Nanobody mutations at the surface of a Nocardia resolvase-like protein

The binder, a nanobody, covers the N-terminal stretch of a resolvase-like protein from Nocardia, together with an adjoining surface of mixed nonpolar and charged residues. All structures here are computed, and every effect on binding is a prediction drawn from them, not a measurement.

Target: MSDAIVLEGIAIGYLRTDVSGDSFDLHKAAIEHLAKRWGYDVKEIVLADEHTPEPIEYLKAIARVSKADAVFTLSARHFDGCTVPADLIAVCDVVTVADKQTFARQIPSPFEFRSVTPPNKETK

Starting binder: EVQLVESGGGLVQAGESLRLSCAASGSTDRVRALGWYRQPPGKQREGVAAIVVGRGILEAESVKGRFAISKANAKNTVYLQMNSLRPEDTAVYYCKVEKGRGEYWGQGTQVTVSS

Folding the sequences together gives this model.
């Protein structure tokens, strides 16, 4: 039996090397630093470039296998159209490190907790 | 697998305080979120307070300034301190843990606040 609750999220990083250019090492370090400060364990940093086919499908697959709670990237510029993909947010939170913004997976939020069927029976 | 047991509920008068406890056992590493929910009589379950990795401590507006969620360092217990209780706080209170995209719930503890 564990003797403590450990609050720790699982994160993966995402960077397009063609977007980071010469700043790649700085961007990687910024992701690792903020993720650690916010209580995440970064399992890996997924790299893509202009030749990577369907990089968001690959990123979503890695996020699912890793059971990632969040994907960290430097900014929305690492996504097509400079927009955080809605289908990625459906899988996990997305954090843009440059502006320290979380695009939250829509549920749950304590302030907007939705009514759910109570677990008043012993099914698990 | 996580098992949760709530305690600390009871009958109190309006204006009094209670502290709820939620003891967790099993695989309690890598917990994404801890939270308290409640189900008032005849109403649907609603969120009360949560600690969420990457999002901080979140509280429902109806309990801000009166309730406080906490977790003791290196302990398996989550607390909900409830101050200035009102009759509308009457509910069954449930603890929830989110881990690995799974949700784990306790069986609940009754809090009744009389006027």
């Amino acid at each position: 039996m564990s003797d403590a609750i450990v609050l720790e999220g699982i994160a993966i990083g995402y960077l397009r090397t063609d977007v980071s250019g010469d700043s790649f090492d700085l961007h990687k370090a910024a992701i690792e630093h903020l993720a650690k400060r916010w209580g995440y364990d970064v399992k890996e940093i997924v790299l893509a470039d202009e030749h990577t086919p369907e990089p968001i499908e690959y990123l979503k697959a890695i996020a699912r296998v890793s059971k990632a709670d969040a994907v960290f990237t430097l900014s929305a510029r690492h996504f097509d159209g400079c927009t955080v993909p809605a289908d990625l947010i459906a899988v996990c939170d997305v954090v843009t490190v440059a502006d320290k913004q979380t695009f939250a997976r829509q549920i749950p939020s304590p302030f907007e907790f939705r009514s759910v069927t109570p677990p008043n029976k012993e099914t698990k | 697998e996580v098992q949760l047991v709530e305690s600390g509920g009871g009958l109190v008068q309006a204006g009094e305080s209670l502290r709820l406890s939620c003891a967790a056992s099993g695989s309690t590493d890598r917990v994404r979120a801890l939270g308290w929910y409640r189900q008032p009589p005849g109403k649907q379950r609603e969120g009360v307070a949560a600690i969420v990795v990457g999002r901080g401590i979140l509280e429902a507006e109806s309990v801000k300034g009166r309730f406080a969620i906490s977790k003791a360092n290196a302990k398996n217990t989550v607390y909900l301190q409830m101050n200035s209780l009102r009759p509308e706080d009457t509910a069954v209170y449930y603890c929830k843990v989110e881990k690995g995209r799974g949700e784990y719930w306790g069986q609940g503890t009754q809090v009744t606040v009389s006027s």

Numbering is sequential along each chain and follows no antibody scheme. CDR1, CDR2 and CDR3 are the binder's variable loops, and mutations always concern the binder. At the start, CDR1 pairs its backbone with the target's Val6 and Glu8, while nonpolar side chains cover the target's Ile5 and Leu7. Each step is compared with the current lead, initially the starting binder.

Step 1. With glycine in place of Leu34 (CDR1) and glutamine in place of Arg55 (CDR2), the modeled variant may well bind far less tightly than the current lead. Leu34 rests against the target's Ile5 and Leu7, and Arg55 forms a salt bridge with its Asp93. The variant cannot be placed reliably, plausibly because both nonpolar cover and a charge pair are removed.

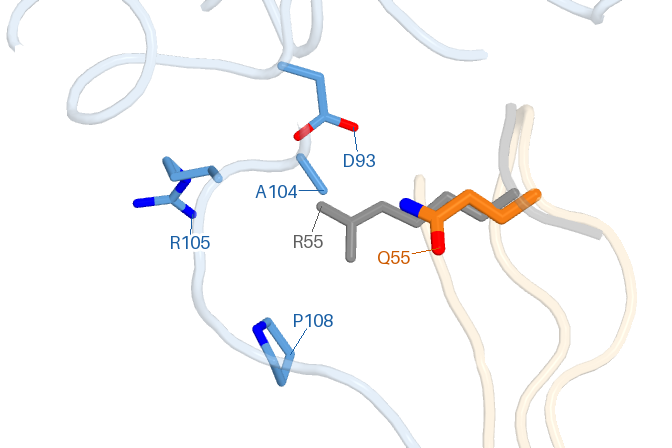
Glutamine in place of Arg55, overlaid on the earlier pose near target Asp93 and Arg105; close-ups show old side chains in gray, new ones in orange and target residues in blue. Each close-up shows one of several predicted models, with close polar atoms joined by dashes; the discussion ignores those that don't recur across predictions.

Step 2. A variant with aspartate in place of Arg30 (CDR1) and tyrosine in place of Arg101 (CDR3) is predicted to show much weaker binding. Arg30 forms salt bridges with the target's Glu8 and Asp41, and Arg101 hydrogen-bonds to the backbone of its Ala68 and Val91. No dependable pose emerges. Aspartate may be repelled by the acidic pair, although the tyrosine could also contribute.

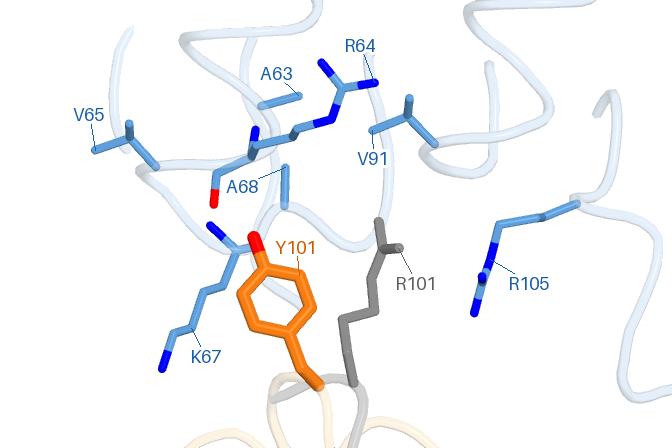
Tyrosine in place of Arg101, overlaid near target Lys67, Ala68 and Val91.

Step 3. For threonine in place of Leu34 and lysine in place of Arg55, the prediction is that binding deteriorates sharply. The model settles on no clear arrangement. Lysine retains the charge that suits the target's Asp93, which casts suspicion on the short, polar threonine as a cover for Ile5 and Leu7. Lysine may, however, fail to reproduce arginine's hydrogen bonding.

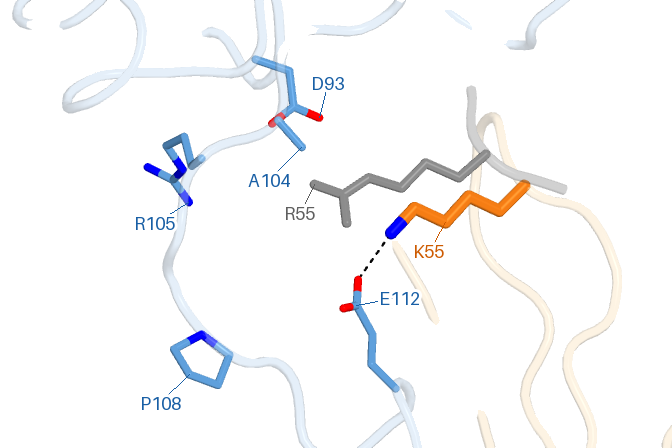
Lysine in place of Arg55, with target Asp93, Arg105 and Glu112.

Step 4. With glutamine in place of Gly26 and histidine in place of Thr28, both in CDR1, the modeled variant seems to bind far less strongly. Gln26 only grazes the target's Ile5. His28 lies against the target's Ser2 and Asp3, giving up threonine's contact with Ile5 and its hydrogen bonds to Ser2, Ala4 and Val6. The binder's Asp29 replaces Arg30 as a backbone partner of Val6, suggesting that the loop slips out of register.

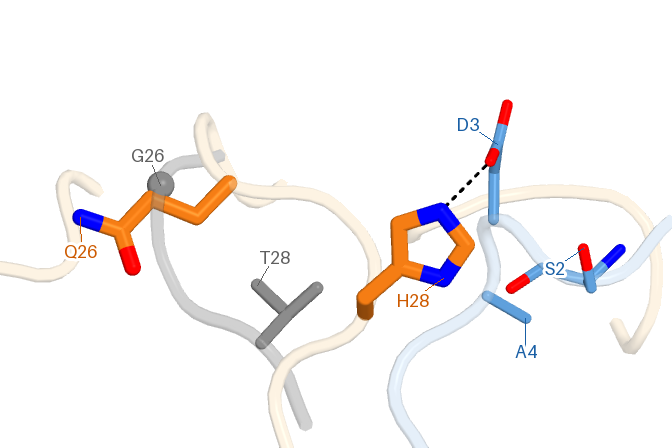
Histidine in place of Thr28 and glutamine in place of Gly26, with target Ser2, Asp3 and Ala4.

Step 5. For tyrosine in place of Arg30 and glutamine in place of Glu59 (CDR2), the computed verdict is favorable. Tyr30 forgoes the salt bridges but lies across the target's Glu8, Ile10, Asp41 and Lys43, hydrogen-bonding to the last two. A neutral ring may suit this patch of mixed charge better than arginine, which sits close to the positive Lys43. Position 59 goes from no steady contact to brushing the target's Phe113. The two effects are not separated, and the pair is carried forward as the current lead.

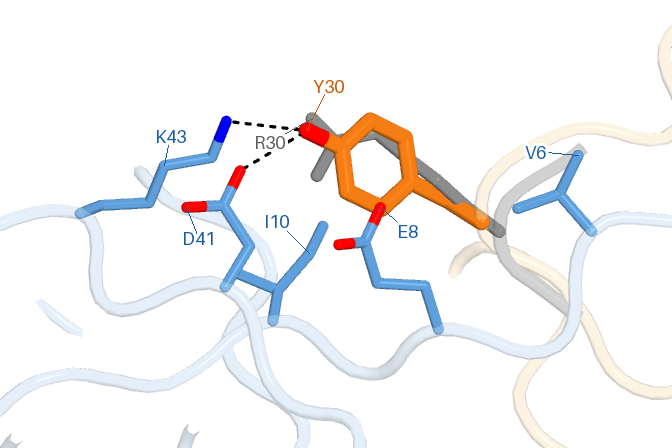
Tyrosine in place of Arg30, with target Glu8, Ile10, Asp41 and Lys43.

Step 6. Histidine in place of Leu34 and isoleucine in place of Leu58 (CDR2) are predicted to render the binder much less potent. His34 loses the target's Ile5 and scarcely reaches Leu7, while Ile58 loses leucine's contact with Phe113. The pose shifts, and the binder's Thr28 and Tyr30 lose their backbone bonds to the target's Val6. The leucines may help hold the backbone pairing in position.

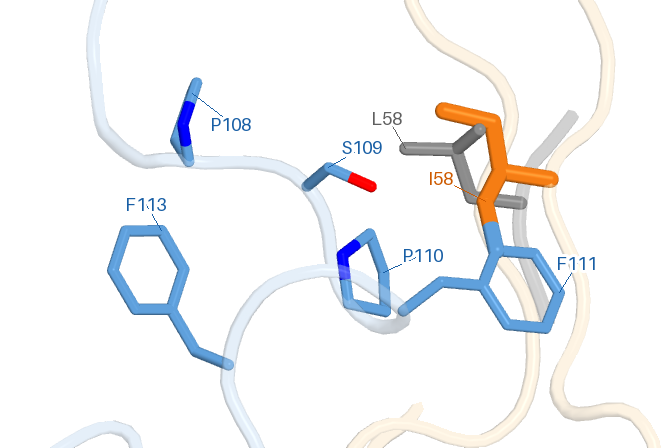
Isoleucine in place of Leu58, with target Pro110, Phe111 and Phe113.

Step 7. With proline in place of Leu34 and isoleucine in place of Val53 (CDR2), the modeled variant may well bind far less tightly. Val53 nestles among the target's Leu7, Glu8, Gly9, Gly39 and Tyr40. The variant's position is uncertain, so its contacts offer no explanation. In general terms, isoleucine adds a little bulk, whereas proline shortens the side chain's reach and constrains the backbone.

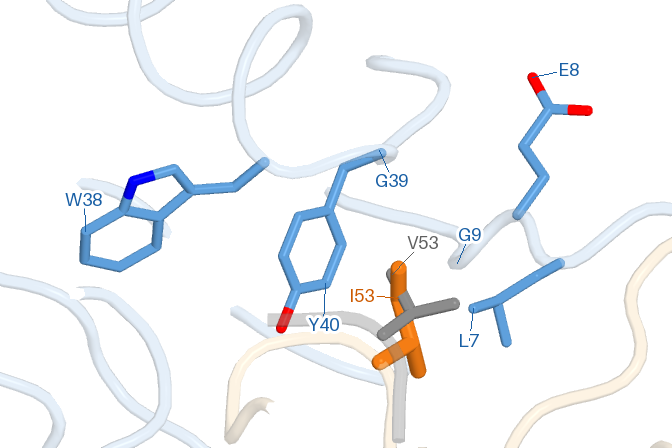
Isoleucine in place of Val53, with target Leu7, Gly9, Gly39 and Tyr40.

Step 8. A variant with aspartate in place of Leu58 and phenylalanine in place of Arg101 is expected to show weaker binding. Asp58 only skims the target's Phe111 and Phe113, a nonpolar surface that probably suits leucine better. Phe101 leans on the target's Lys67 and removes a like charge near Arg105, but it cannot supply arginine's hydrogen bond to the Val91 backbone.

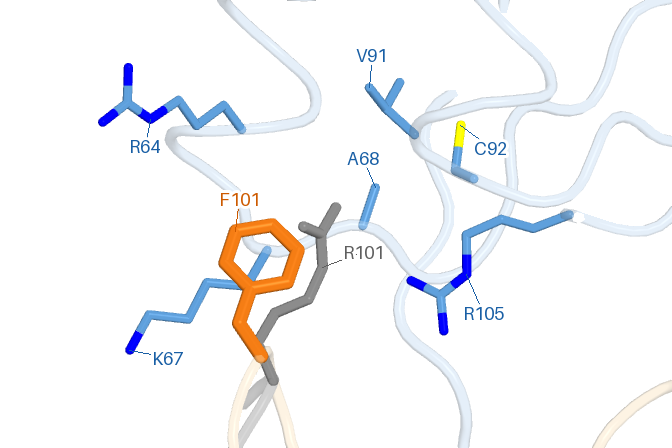
Phenylalanine in place of Arg101, with target Lys67, Val91 and Arg105.

Step 9. For glutamate in place of Val53 and alanine in place of Gly54, both in CDR2, modeled binding deteriorates greatly. No trustworthy complex is obtained. Glutamate would bring a charge into valine's site near the target's Leu7 and Glu8. Gly54 lies just beside the target's Trp38 and Tyr40, where a methyl group could crowd the loop.

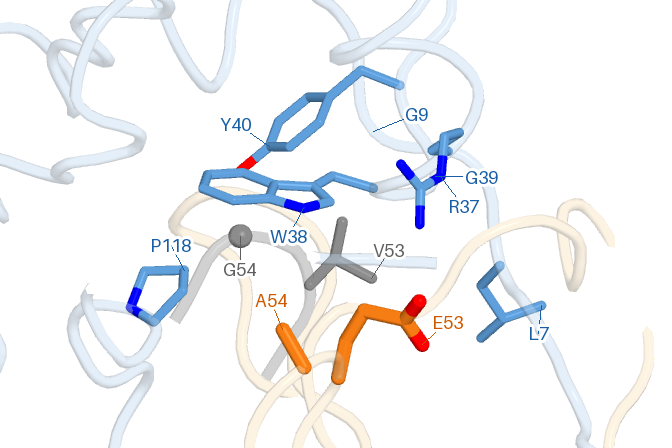
Glutamate in place of Val53 and alanine in place of Gly54, with target Leu7, Trp38 and Tyr40.

Step 10. With tyrosine in place of Arg32 (CDR1) and glutamate in place of Gly100 (CDR3), the variant seems, by prediction, to bind more strongly. Tyr32 keeps contact with the target's Asp69, exchanges the salt bridge to Asp93 for a hydrogen bond, and adds contact with Tyr40. Glu100 lightly meets the target's Ile10 and Lys67, where glycine has no steady partner. The added aromatic contact may help offset the loss of Tyr30's backbone bond to the target's Val6, though neither mutation is tested alone. This variant becomes the current lead.

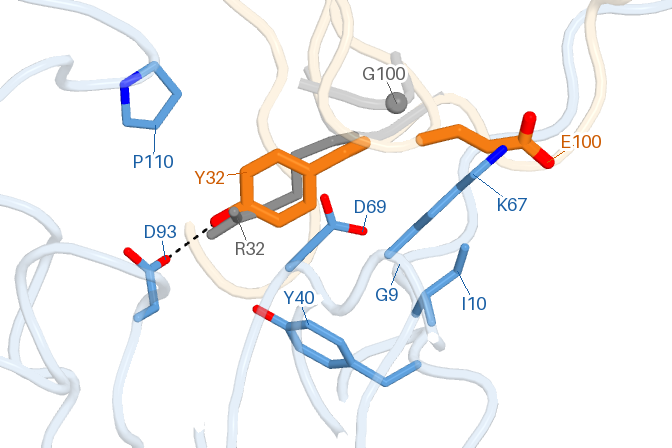
Tyrosine in place of Arg32 and glutamate in place of Gly100, with target Tyr40, Lys67, Asp69 and Asp93.

Step 11. For proline in place of Gly54 and threonine in place of Arg101, the computed verdict is strongly unfavorable. In the current lead, Gly54 makes a backbone hydrogen bond with the target's Trp38, and Arg101 reaches the backbone of its Ala68 and Val91. The variant has no well-defined pose. Proline may distort the loop, and threonine is probably too short to replace arginine.

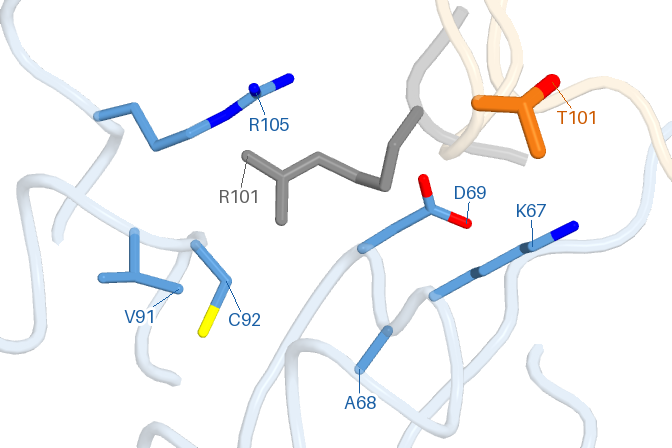
Threonine in place of Arg101, overlaid near target Lys67, Ala68 and Val91.

Step 12. Valine in place of Thr28 and isoleucine in place of Val53 are expected to leave the binder about as potent as before. Val28 loses the hydrogen bond to the target's Ala4, but keeps the Ile5 contact and Val6 pairing and also meets Asp3. Ile53 retains valine's neighbors and adds a backbone hydrogen bond to the target's Tyr40. Similar branched shapes appear acceptable at both positions, which points to proline as the likelier problem in step 7. The current lead is retained.

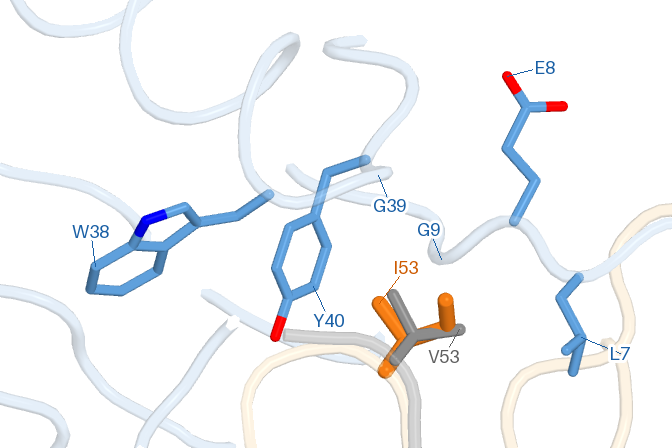
Isoleucine in place of Val53, with target Leu7, Glu8, Gly39 and Tyr40.

Step 13. With aspartate in place of Tyr30 and histidine in place of Val53, the modeled variant may well bind far less tightly. Its placement is unresolved. As in step 2, aspartate would face the target's acidic Glu8 and Asp41, and histidine may be too broad and polar for the site between the target's Leu7 and Tyr40.

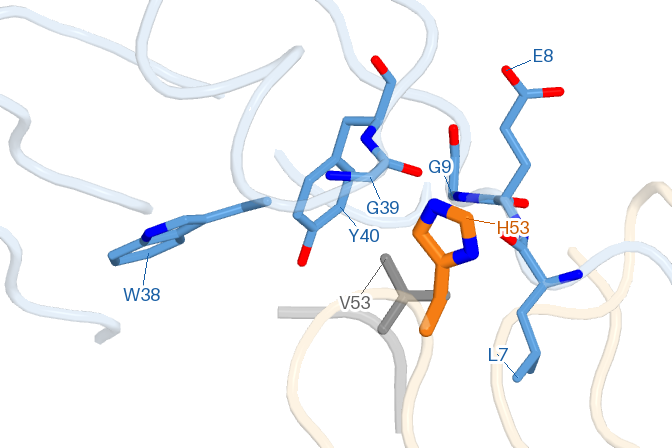
Histidine in place of Val53, overlaid near target Leu7, Gly9 and Tyr40.

Step 14. A variant with leucine in place of Tyr30 and leucine in place of Ala50 (CDR2) is predicted to show much weaker binding. The model finds no convincing fit. Leu30 cannot make tyrosine's hydrogen bonds to the target's Asp41 and Lys43. Ala50 has no steady target contact, so any cost there might come from crowding within the binder.

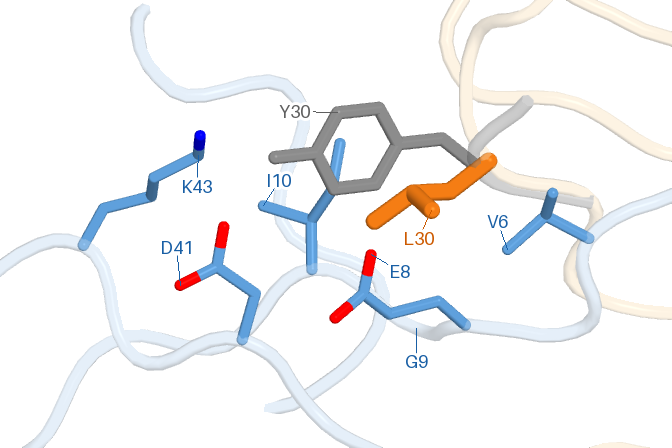
Leucine in place of Tyr30, overlaid near target Ile10, Asp41 and Lys43.

Step 15. For glycine in place of Tyr30 and isoleucine in place of Tyr32, predicted binding deteriorates severely. The complex cannot be modeled with assurance. Both rings are removed, along with the hydroxyl groups that engage the target's Asp41, Lys43 and Asp93, which probably leaves CDR1 poorly anchored.

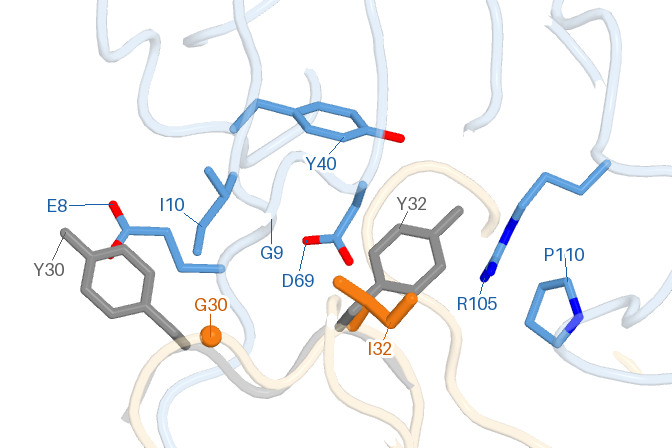
Glycine in place of Tyr30 and isoleucine in place of Tyr32, with target Glu8, Ile10, Tyr40 and Asp69.

Step 16. With glycine in place of Glu100 and tyrosine in place of Arg101, the modeled variant seems to bind less strongly. Gly100 still grazes the target's Lys67 but no longer its Ile10. Tyr101 keeps the bond to the target's Ala68, loses that to Val91, and reaches toward Ala63 and Arg64. Position 101 also loses its Val91 bond in step 8, so that bond may matter. The binder's Ile51, Ile57 and Leu58 gain contacts, so contacts alone do not fully explain the decline.

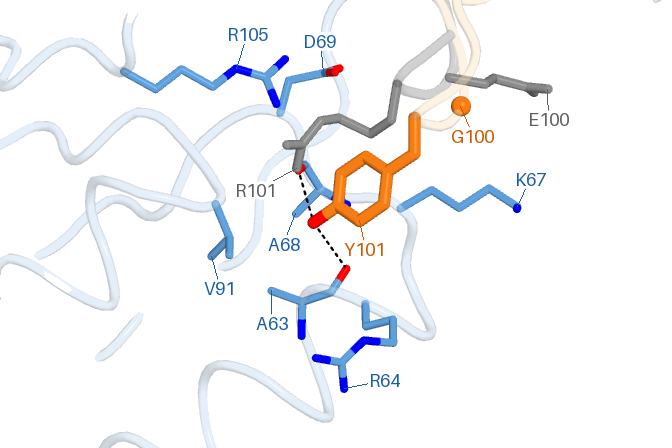
Tyrosine in place of Arg101 and glycine in place of Glu100, with target Arg64, Lys67, Ala68 and Val91.

The best design overall is the variant from step 10, which differs from the start at Tyr30, Tyr32, Gln59 and Glu100. It is predicted to bind better than the starting binder, and its interface is modeled with confidence.

Final binder: EVQLVESGGGLVQAGESLRLSCAASGSTDYVYALGWYRQPPGKQREGVAAIVVGRGILQAESVKGRFAISKANAKNTVYLQMNSLRPEDTAVYYCKVEKERGEYWGQGTQVTVSS

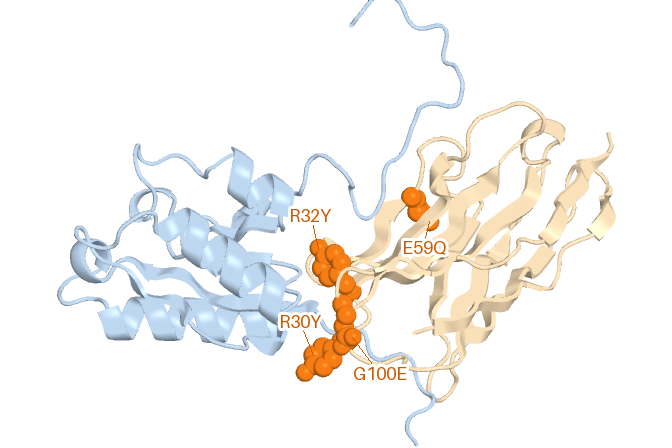
The whole final complex, with the target in pale blue, the binder in pale orange and side chains that differ from the start as orange spheres.

The predictions favor a binder whose CDR1 stays in register with the target's Val6 and Glu8, through Val31 and a small branched residue, threonine or valine, at position 28. They favor Leu34 over the target's Ile5 and Leu7, valine or isoleucine at position 53 beside its Tyr40, glycine at 54, and Leu58 against its Phe113. Tyrosines at 30 and 32 appear to suit the patches around the target's Asp41 and Asp93 by combining a broad ring with hydrogen bonding. Arg55 pairs with the target's Asp93, and Arg101 reaches the backbone of its Ala68 and Val91.

Since all mutations come in pairs, individual preferences remain inferences. The predictions argue against acidic or purely nonpolar residues at position 30, small or polar replacements for Leu34, charge or a ring at 53, added bulk at 28 or 54, and giving up either Arg55 or Arg101.